Researcher: The target is a bacterial DUF4911 domain-containing protein: MANINDLVLVYLDHKPAFYARIDDITPDIKKGWYQVELLVLTLPPQTLVWILEEAHIRGEEFTMGGRPVRLVPVPPKPQPKPESPGPEGKGKVIPLRKT

The starting binder is a nanobody, numbered sequentially along its chain: EVQLLESGGGEVQPGGSLRLSCAASGFTLNFIVMHWYRQAPGKQREWVSTIYADGDTDYASSVKGRFTISRDNAKNTLYLQMSSLRAEDTAVYYCAKLNPARLRDPNYDYWGQGTLVTVKP

Predicted starting complex, target first:
Amino acid sequence: MANINDLVLVYLDHKPAFYARIDDITPDIKKGWYQVELLVLTLPPQTLVWILEEAHIRGEEFTMGGRPVRLVPVPPKPQPKPESPGPEGKGKVIPLRKT
Amino acid sequence: EVQLLESGGGEVQPGGSLRLSCAASGFTLNFIVMHWYRQAPGKQREWVSTIYADGDTDYASSVKGRFTISRDNAKNTLYLQMSSLRAEDTAVYYCAKLNPARLRDPNYDYWGQGTLVTVKP
Repeated sequence: MANINDLVLVYLDHKPAFYARIDDITPDIKKGWYQVELLVLTLPPQTLVWILEEAHIRGEEFTMGGRPVRLVPVPPKPQPKPESPGPEGKGKVIPLRKT
Repeated sequence: EVQLLESGGGEVQPGGSLRLSCAASGFTLNFIVMHWYRQAPGKQREWVSTIYADGDTDYASSVKGRFTISRDNAKNTLYLQMSSLRAEDTAVYYCAKLNPARLRDPNYDYWGQGTLVTVKP
């Protein structure tokens, strides 16, 4: 599910069209819908506000003017798994080595 | 203001080559999808090629292997290298930039004025 500050790849007509960052999600006056602020990552960048249902924000396909659109979250970098805290590691997370 | 200006069209013999240019201003070309389209007289506008936000490319089957889309970020210019041209490639060629603010209607994408390519029979 995409959240505020997540990076999404926006598909249009089932093709990757642009990257955007979700900058805000606030309830819309229409119940069950949300105002989703997107920063389109072009130069210069461009701010959009789309009104979407929760399912669309989760990645379900919707349409704009008959064109299929989908928000696909870009996964975050995998975080190191927390082990039990190390002997020196009060409040510190030891970076996880991937094998 | 976003502007797109195509150039490089002209007359060519069958089997010839042309390179079309699309000079962009008001934005930088990288990180957004760009397209080439064409429209022959009396026909609907036809998709030709796309360069995607990540730099990947795709082509209509009618031009695959003969046309190459590319961009030069330093010159802020999109190109279409056309080779092995045929009479059926005769058309006005347009470049297009997606307008994310107006996805509901692709007529509100940014389009150039076009450049005519004529392949003599």

Modeller: All the structures and binding effects here come from computation, not measurement.

Researcher: Would Ala101→Tyr, in the binder's CDR3, help or hurt the interaction?

Modeller: The starting design has no reliable placement on the target, so Ala101's contacts are unknown. The mutation is predicted to hurt. The variant can't be placed either, leaving the cause open.

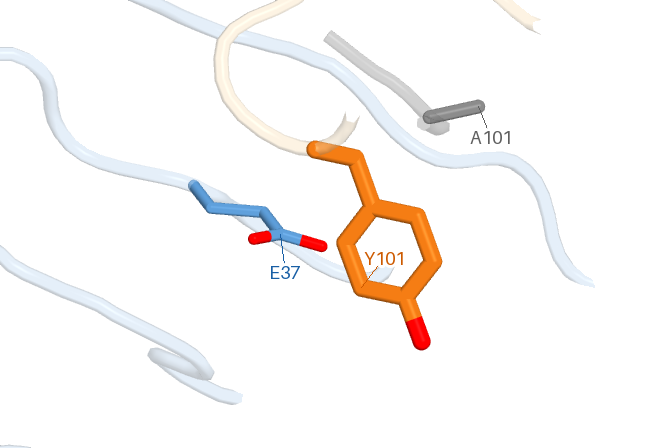
Ala101→Tyr near target Glu37, with the old binder laid onto the new pose, the old side chain gray, the new one orange and the target blue. The close-ups each come from a single predicted structure, whose polar contacts are dashed; the text goes by what most predictions agree on, which may be fewer bonds.

Researcher: Summarise the binding consequence of Pro106→Trp, also in CDR3.

Modeller: Predicted binding is essentially unaltered. The large aromatic ring brings no definite pose, and the starting design remains the parent.

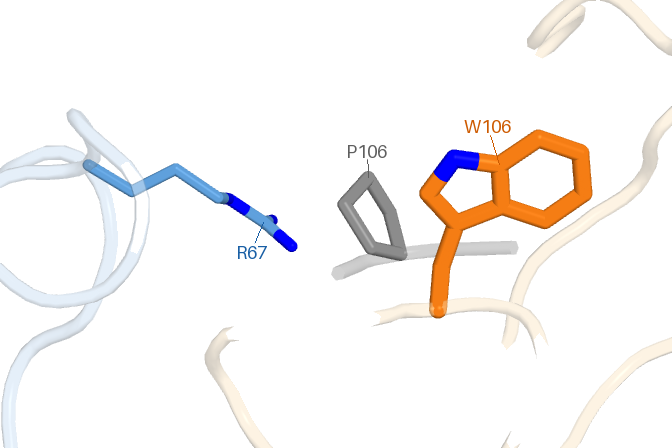
Pro106→Trp beside target Arg67.

Researcher: Does combining Thr28→Arg in CDR1 with Leu103→Ala in CDR3 leave affinity intact?

Modeller: No, computed affinity drops. Without trustworthy contacts before or after, I can't explain the loss or assign it to either mutation.

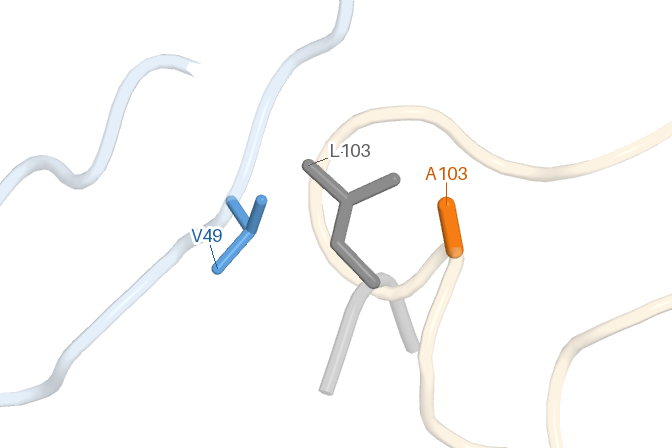
Leu103→Ala near target Val49, with the old binder laid onto the new pose.

Researcher: True or false: Phe27→Leu in CDR1 plus Pro100→Val in CDR3 would outperform the parent.

Modeller: False, it is expected to underperform. The pair removes an aromatic ring and a backbone constraint, but the pose is too uncertain to say whether either matters.

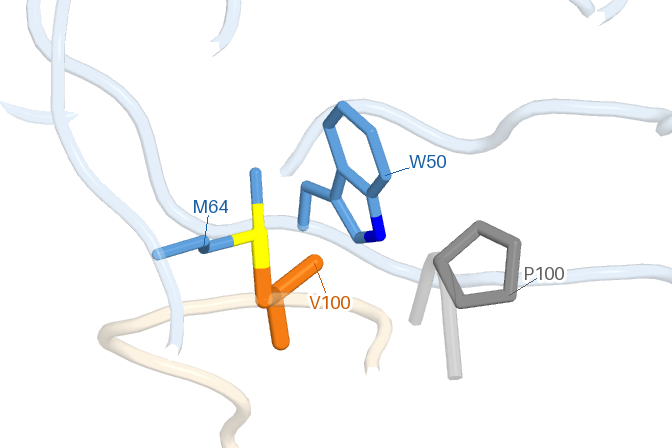
Pro100→Val near target Trp50 and Met64, with the old binder laid onto the new pose.

Researcher: Is binding preserved, improved or reduced following Pro106→Asp?

Modeller: Preserved, in the prediction, with the pose still unresolved. Both an acid and a bulky aromatic make little difference here, suggesting a tolerant position in this parent.

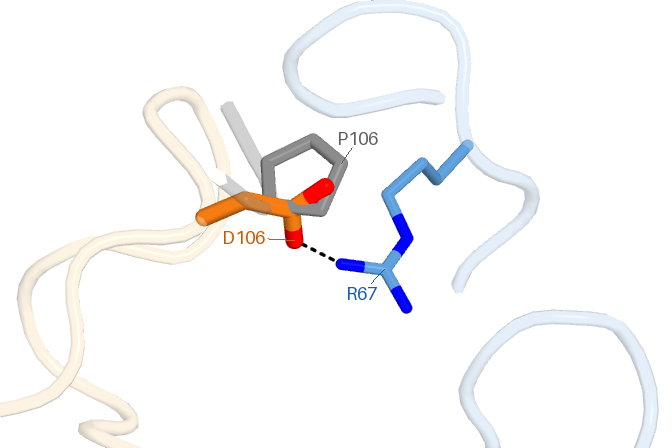
Pro106→Asp beside target Arg67.

Researcher: Assess whether Ile32→Ala in CDR1 with Tyr52→Phe in CDR2 damages binding.

Modeller: It does; modelled binding suffers. One mutation trims a hydrophobic side chain and the other removes a hydroxyl, but there are no dependable contacts to explain the result.

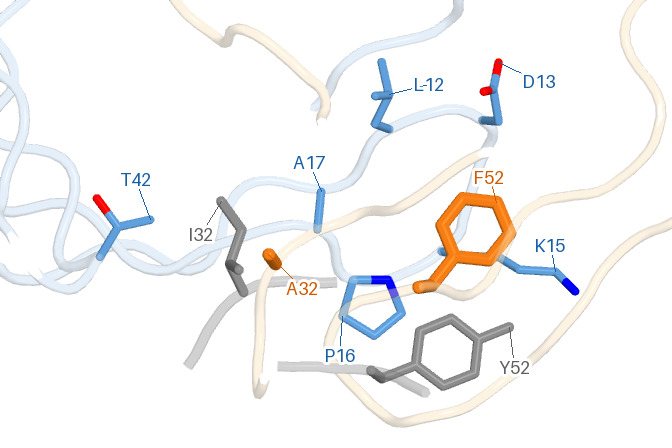
Tyr52→Phe and Ile32→Ala with target Leu12, Lys15, Ala17 and Thr42.

Researcher: Would Tyr52→Trp alone help or hurt?

Modeller: It is predicted to help. The binder now takes a credible pose, with Trp52 against Lys15 and Ala17 on a target strand. The broader indole ring probably covers lysine's hydrocarbon stem and alanine's methyl group better. This design becomes the parent.

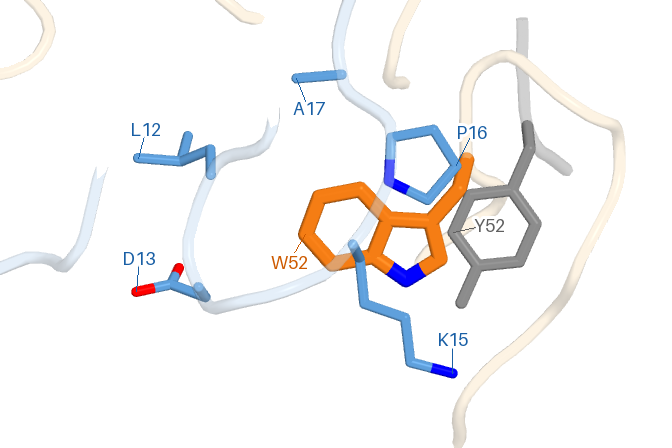
Tyr52→Trp among target Leu12, Asp13, Lys15, Pro16 and Ala17.

Researcher: In this parent, Ile32 rests against target Thr42. What is the consequence of Ile32→Pro?

Modeller: Greatly reduced predicted binding, and the pose becomes uncertain. Proline restricts the backbone and lacks an amide hydrogen, so it may distort CDR1 as well as giving up isoleucine's packing.

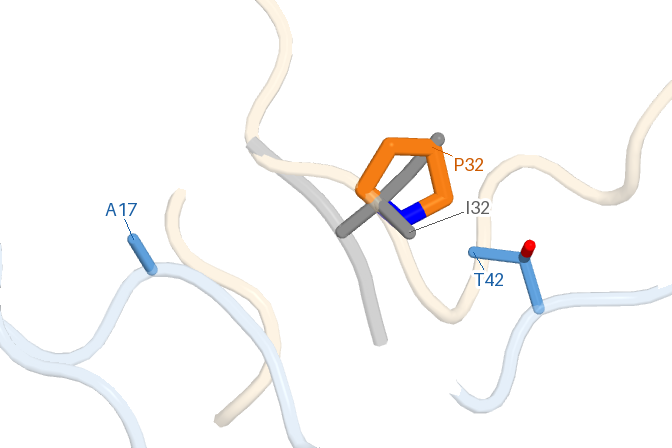
Ile32→Pro laid onto the parent's pose, near target Ala17 and Thr42.

Researcher: Phe31 in CDR1 grazes target Ala17 and Phe18, while Leu103 nestles against target Leu12, Trp50 and Met64. Do Phe31→Glu and Leu103→Met together leave affinity intact?

Modeller: No, computed affinity drops sharply, and no clear pose remains. A charge near nonpolar residues could be costly, and flexible methionine may fit less snugly than leucine. Either could be responsible.

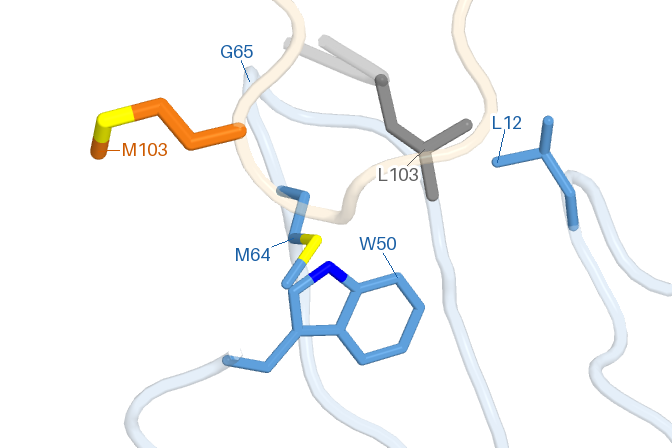
Leu103→Met laid onto the parent's pose, with target Leu12, Trp50, Met64 and Gly65.

Researcher: Asp56 in CDR2 forms a salt bridge with target Lys15. True or false: Asp56→Trp would outperform the parent.

Modeller: False, the two are predicted to roughly tie. Trp56 lies against Lys15, so either packing compensates for the lost charge pair or that pair contributes little. The parent keeps Asp56.

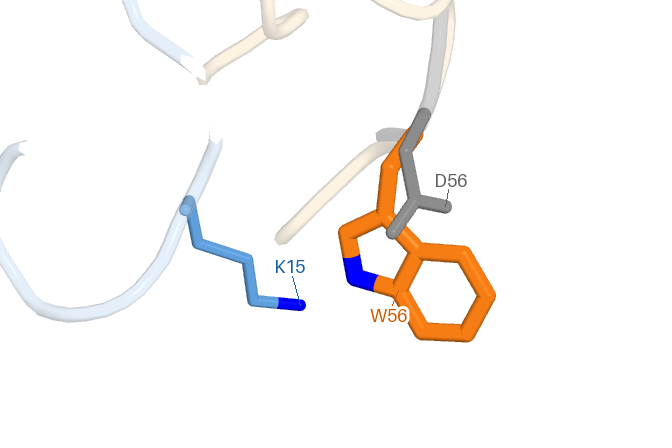
Asp56→Trp beside target Lys15.

Researcher: The binder's Pro100 sits against target Phe18 and Val40. Is binding preserved, improved or reduced following Pro100→Ala?

Modeller: Greatly reduced, according to the prediction, and the binder can no longer be placed reliably. Proline's ring likely both fills this hydrophobic spot and holds CDR3 in shape, which alanine would do poorly.

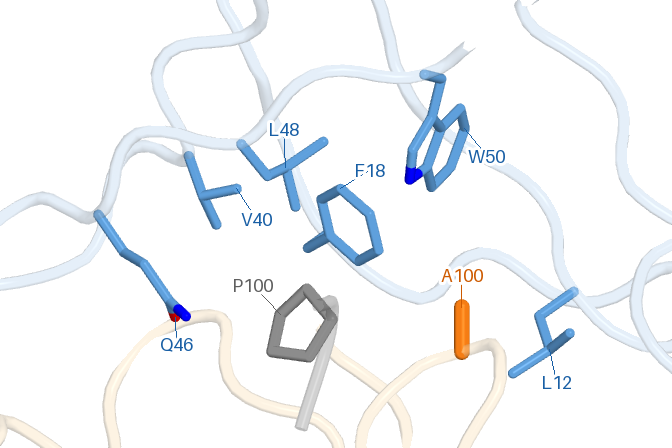
Pro100→Ala laid onto the parent's pose, with target Phe18, Val40, Leu48 and Trp50.

Researcher: Asp58 in CDR2 also forms a salt bridge with target Lys15, and Arg104 in CDR3 leans on target Met64 and Gly65. Assess whether Asp58→Trp with Arg104→Leu damages binding.

Modeller: It does; predicted binding suffers and the pose is in doubt. Losing the salt bridge is a plausible cause, but the two mutations can't be separated.

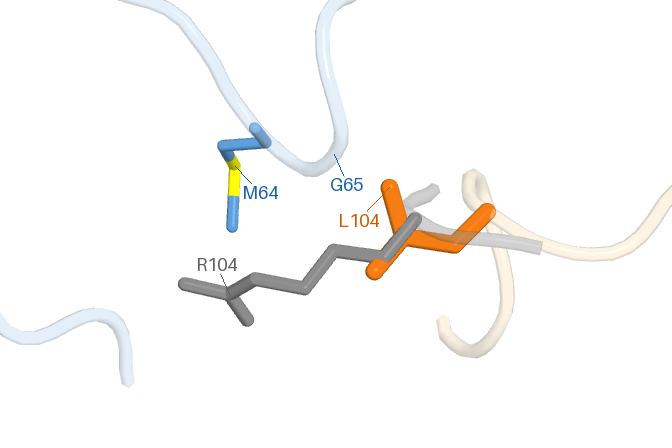
Arg104→Leu beside target Met64 and Gly65.

Researcher: Would Asp56→Ser with Arg104→Gly help or hurt, given the old residues' contacts with target Lys15 and with Met64 and Gly65, respectively?

Modeller: The pair is expected to help. Ser56 only brushes target Lys15, and Gly104 skims Met64, Gly65 and Arg67. Elsewhere, Trp52 gains packing against target Leu12, and Leu103 against target Phe18 and Val69. Smaller neighbours may let these hydrophobic side chains settle in, though neither mutation can be credited alone. Both enter the parent.

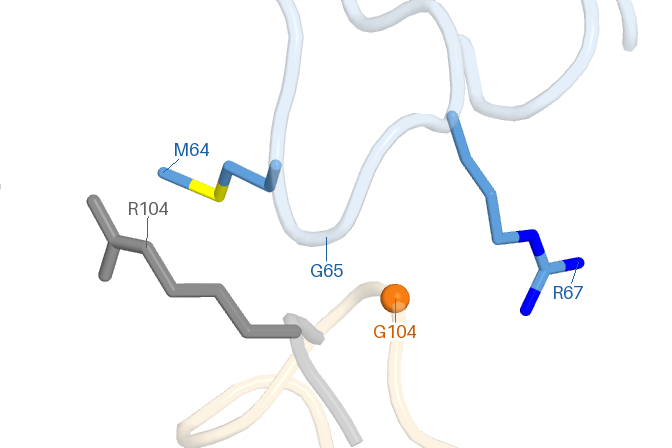
Arg104→Gly with target Met64, Gly65 and Arg67.

Researcher: Trp52 now lies against target Leu12 and Lys15. Summarise the consequence of the reversion Trp52→Tyr.

Modeller: Reduced binding is predicted. Tyr52 meets target Lys15 and Pro16 but not Leu12, and Asp58 loses its salt bridge, although the binder's Leu98 picks up target Phe18. The smaller ring again seems to cover this patch less well.

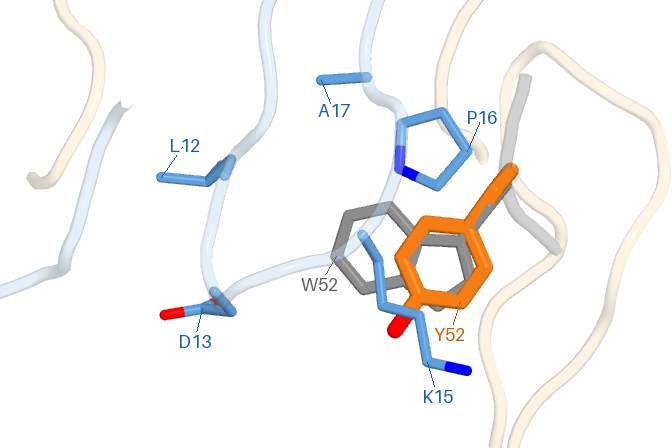
Trp52→Tyr among target Leu12, Asp13, Lys15, Pro16 and Ala17.

Researcher: Val33 in CDR1 contacts target Ala17. Does Val33→Leu leave affinity intact?

Modeller: No, modelled affinity falls steeply. Leu33 keeps that contact and adds a backbone hydrogen bond to Ala17, while target Phe18 gains the binder's Leu98 and loses its Leu103. These contacts don't readily explain so large a loss.

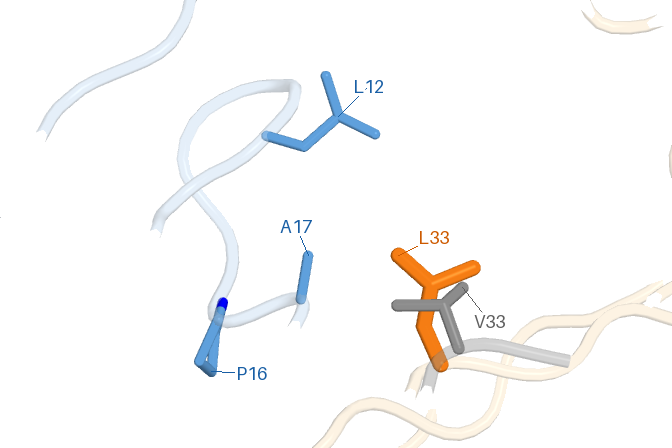
Val33→Leu with target Leu12, Pro16 and Ala17.

Researcher: True or false: Trp52→Lys, replacing the ring on target Leu12 and Lys15, would outperform the parent.

Modeller: False, it is predicted to underperform badly, with no convincing pose. Lysine gives up the broad packing surface and probably brings a positive charge close to the target's own Lys15.

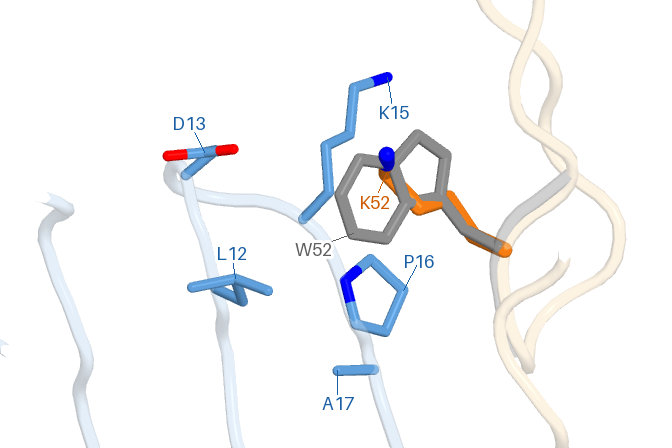
Trp52→Lys laid onto the parent's pose, with target Leu12, Asp13, Lys15, Pro16 and Ala17.

Researcher: Pro100 contacts target Phe18 and Val40, and Leu103 contacts target Phe18, Trp50, Met64 and Val69. Is binding preserved, improved or reduced following Pro100→Tyr with Leu103→Ile?

Modeller: Computed binding is much reduced, and the placement becomes unreliable. Tyrosine may be too bulky, or isoleucine may branch too near the backbone. Either way, this hydrophobic surface appears sensitive to shape.

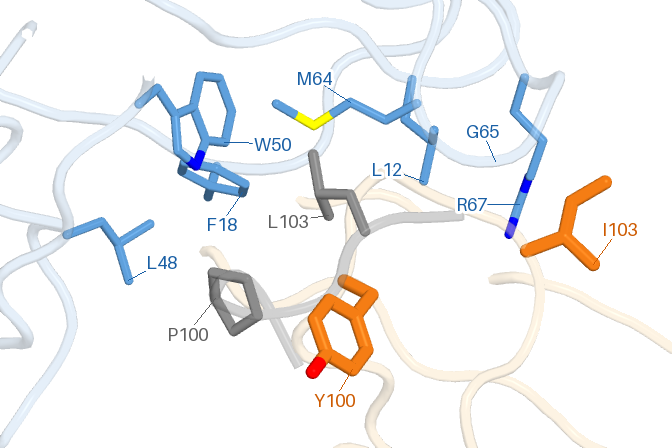
Pro100→Tyr and Leu103→Ile laid onto the parent's pose, with target Phe18, Leu48, Trp50 and Met64.

Researcher: Ala53 in CDR2 makes a backbone hydrogen bond with target Pro16 and touches Ala17. Assess whether Ala53→Leu damages binding.

Modeller: It doesn't; predicted binding improves greatly. Leu53 keeps the hydrogen bond and spreads across target Pro16, Ala17, Phe18 and Tyr19. The binder's Phe31 also reaches target Leu43, Val33 gains a backbone hydrogen bond to target Ala17, and Leu98 meets target Phe18. Leucine probably covers nonpolar surface beyond alanine's reach, helping seat the other loops. The mutation is kept.

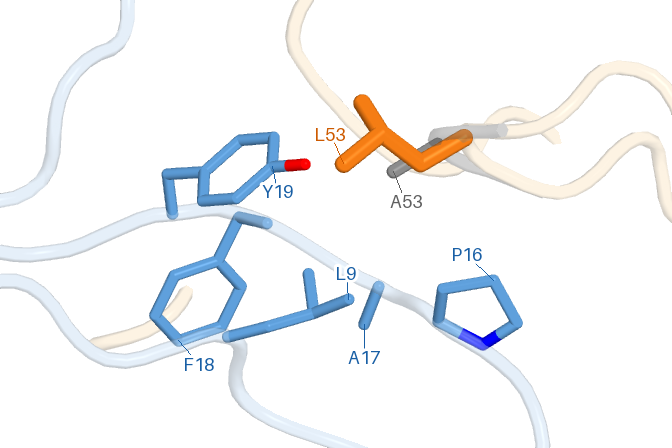
Ala53→Leu with target Leu9, Pro16, Ala17, Phe18 and Tyr19.

Researcher: Which design is best overall?

Modeller: The one carrying Tyr52→Trp, Ala53→Leu, Asp56→Ser and Arg104→Gly. It has a confidently modelled interface and is predicted to bind far better than the start. Its sequence is: EVQLLESGGGEVQPGGSLRLSCAASGFTLNFIVMHWYRQAPGKQREWVSTIWLDGSTDYASSVKGRFTISRDNAKNTLYLQMSSLRAEDTAVYYCAKLNPARLGDPNYDYWGQGTLVTVKP

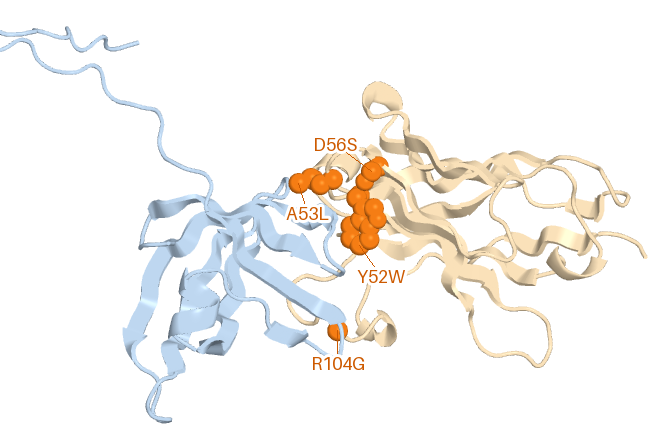
The final complex, with the target pale blue, the binder pale orange and side chains that differ from the start as orange spheres.

Researcher: What does this target want from a binder?

Modeller: The predictions favor well-fitted hydrophobic packing, plus backbone hydrogen bonds, along the target strand from Lys15 to Tyr19. In CDR2, that means a broad aromatic, Trp52, over target Leu12 and Lys15 to Ala17, with leucine rather than alanine at 53. The backbones of Leu53 and Val33 bond to target Pro16 and Ala17, respectively. Asp54 touches target Pro16, and Asp58 pairs with target Lys15, whereas a salt bridge from position 56 looks dispensable.

In CDR3, they favor nonpolar Leu98, Pro100 and Leu103 around target Phe18, with the proline reaching target Val40 and Leu103 reaching target Trp50, Met64 and Val69. In CDR1, Ile32 covers target Thr42, while Thr28 and Phe31 meet target Leu43, Thr28 adding a backbone hydrogen bond. Small residues at binder positions 56 and 104 are favored as a pair.

The predictions argue against proline at binder position 32, leucine at 33, lysine or tyrosine at 52, and alanine at 100. Every design replacing Leu103 also fares worse, though each carries a second mutation. Added bulk has to suit the site: leucine greatly strengthens predicted binding at 53 and greatly weakens it at 33.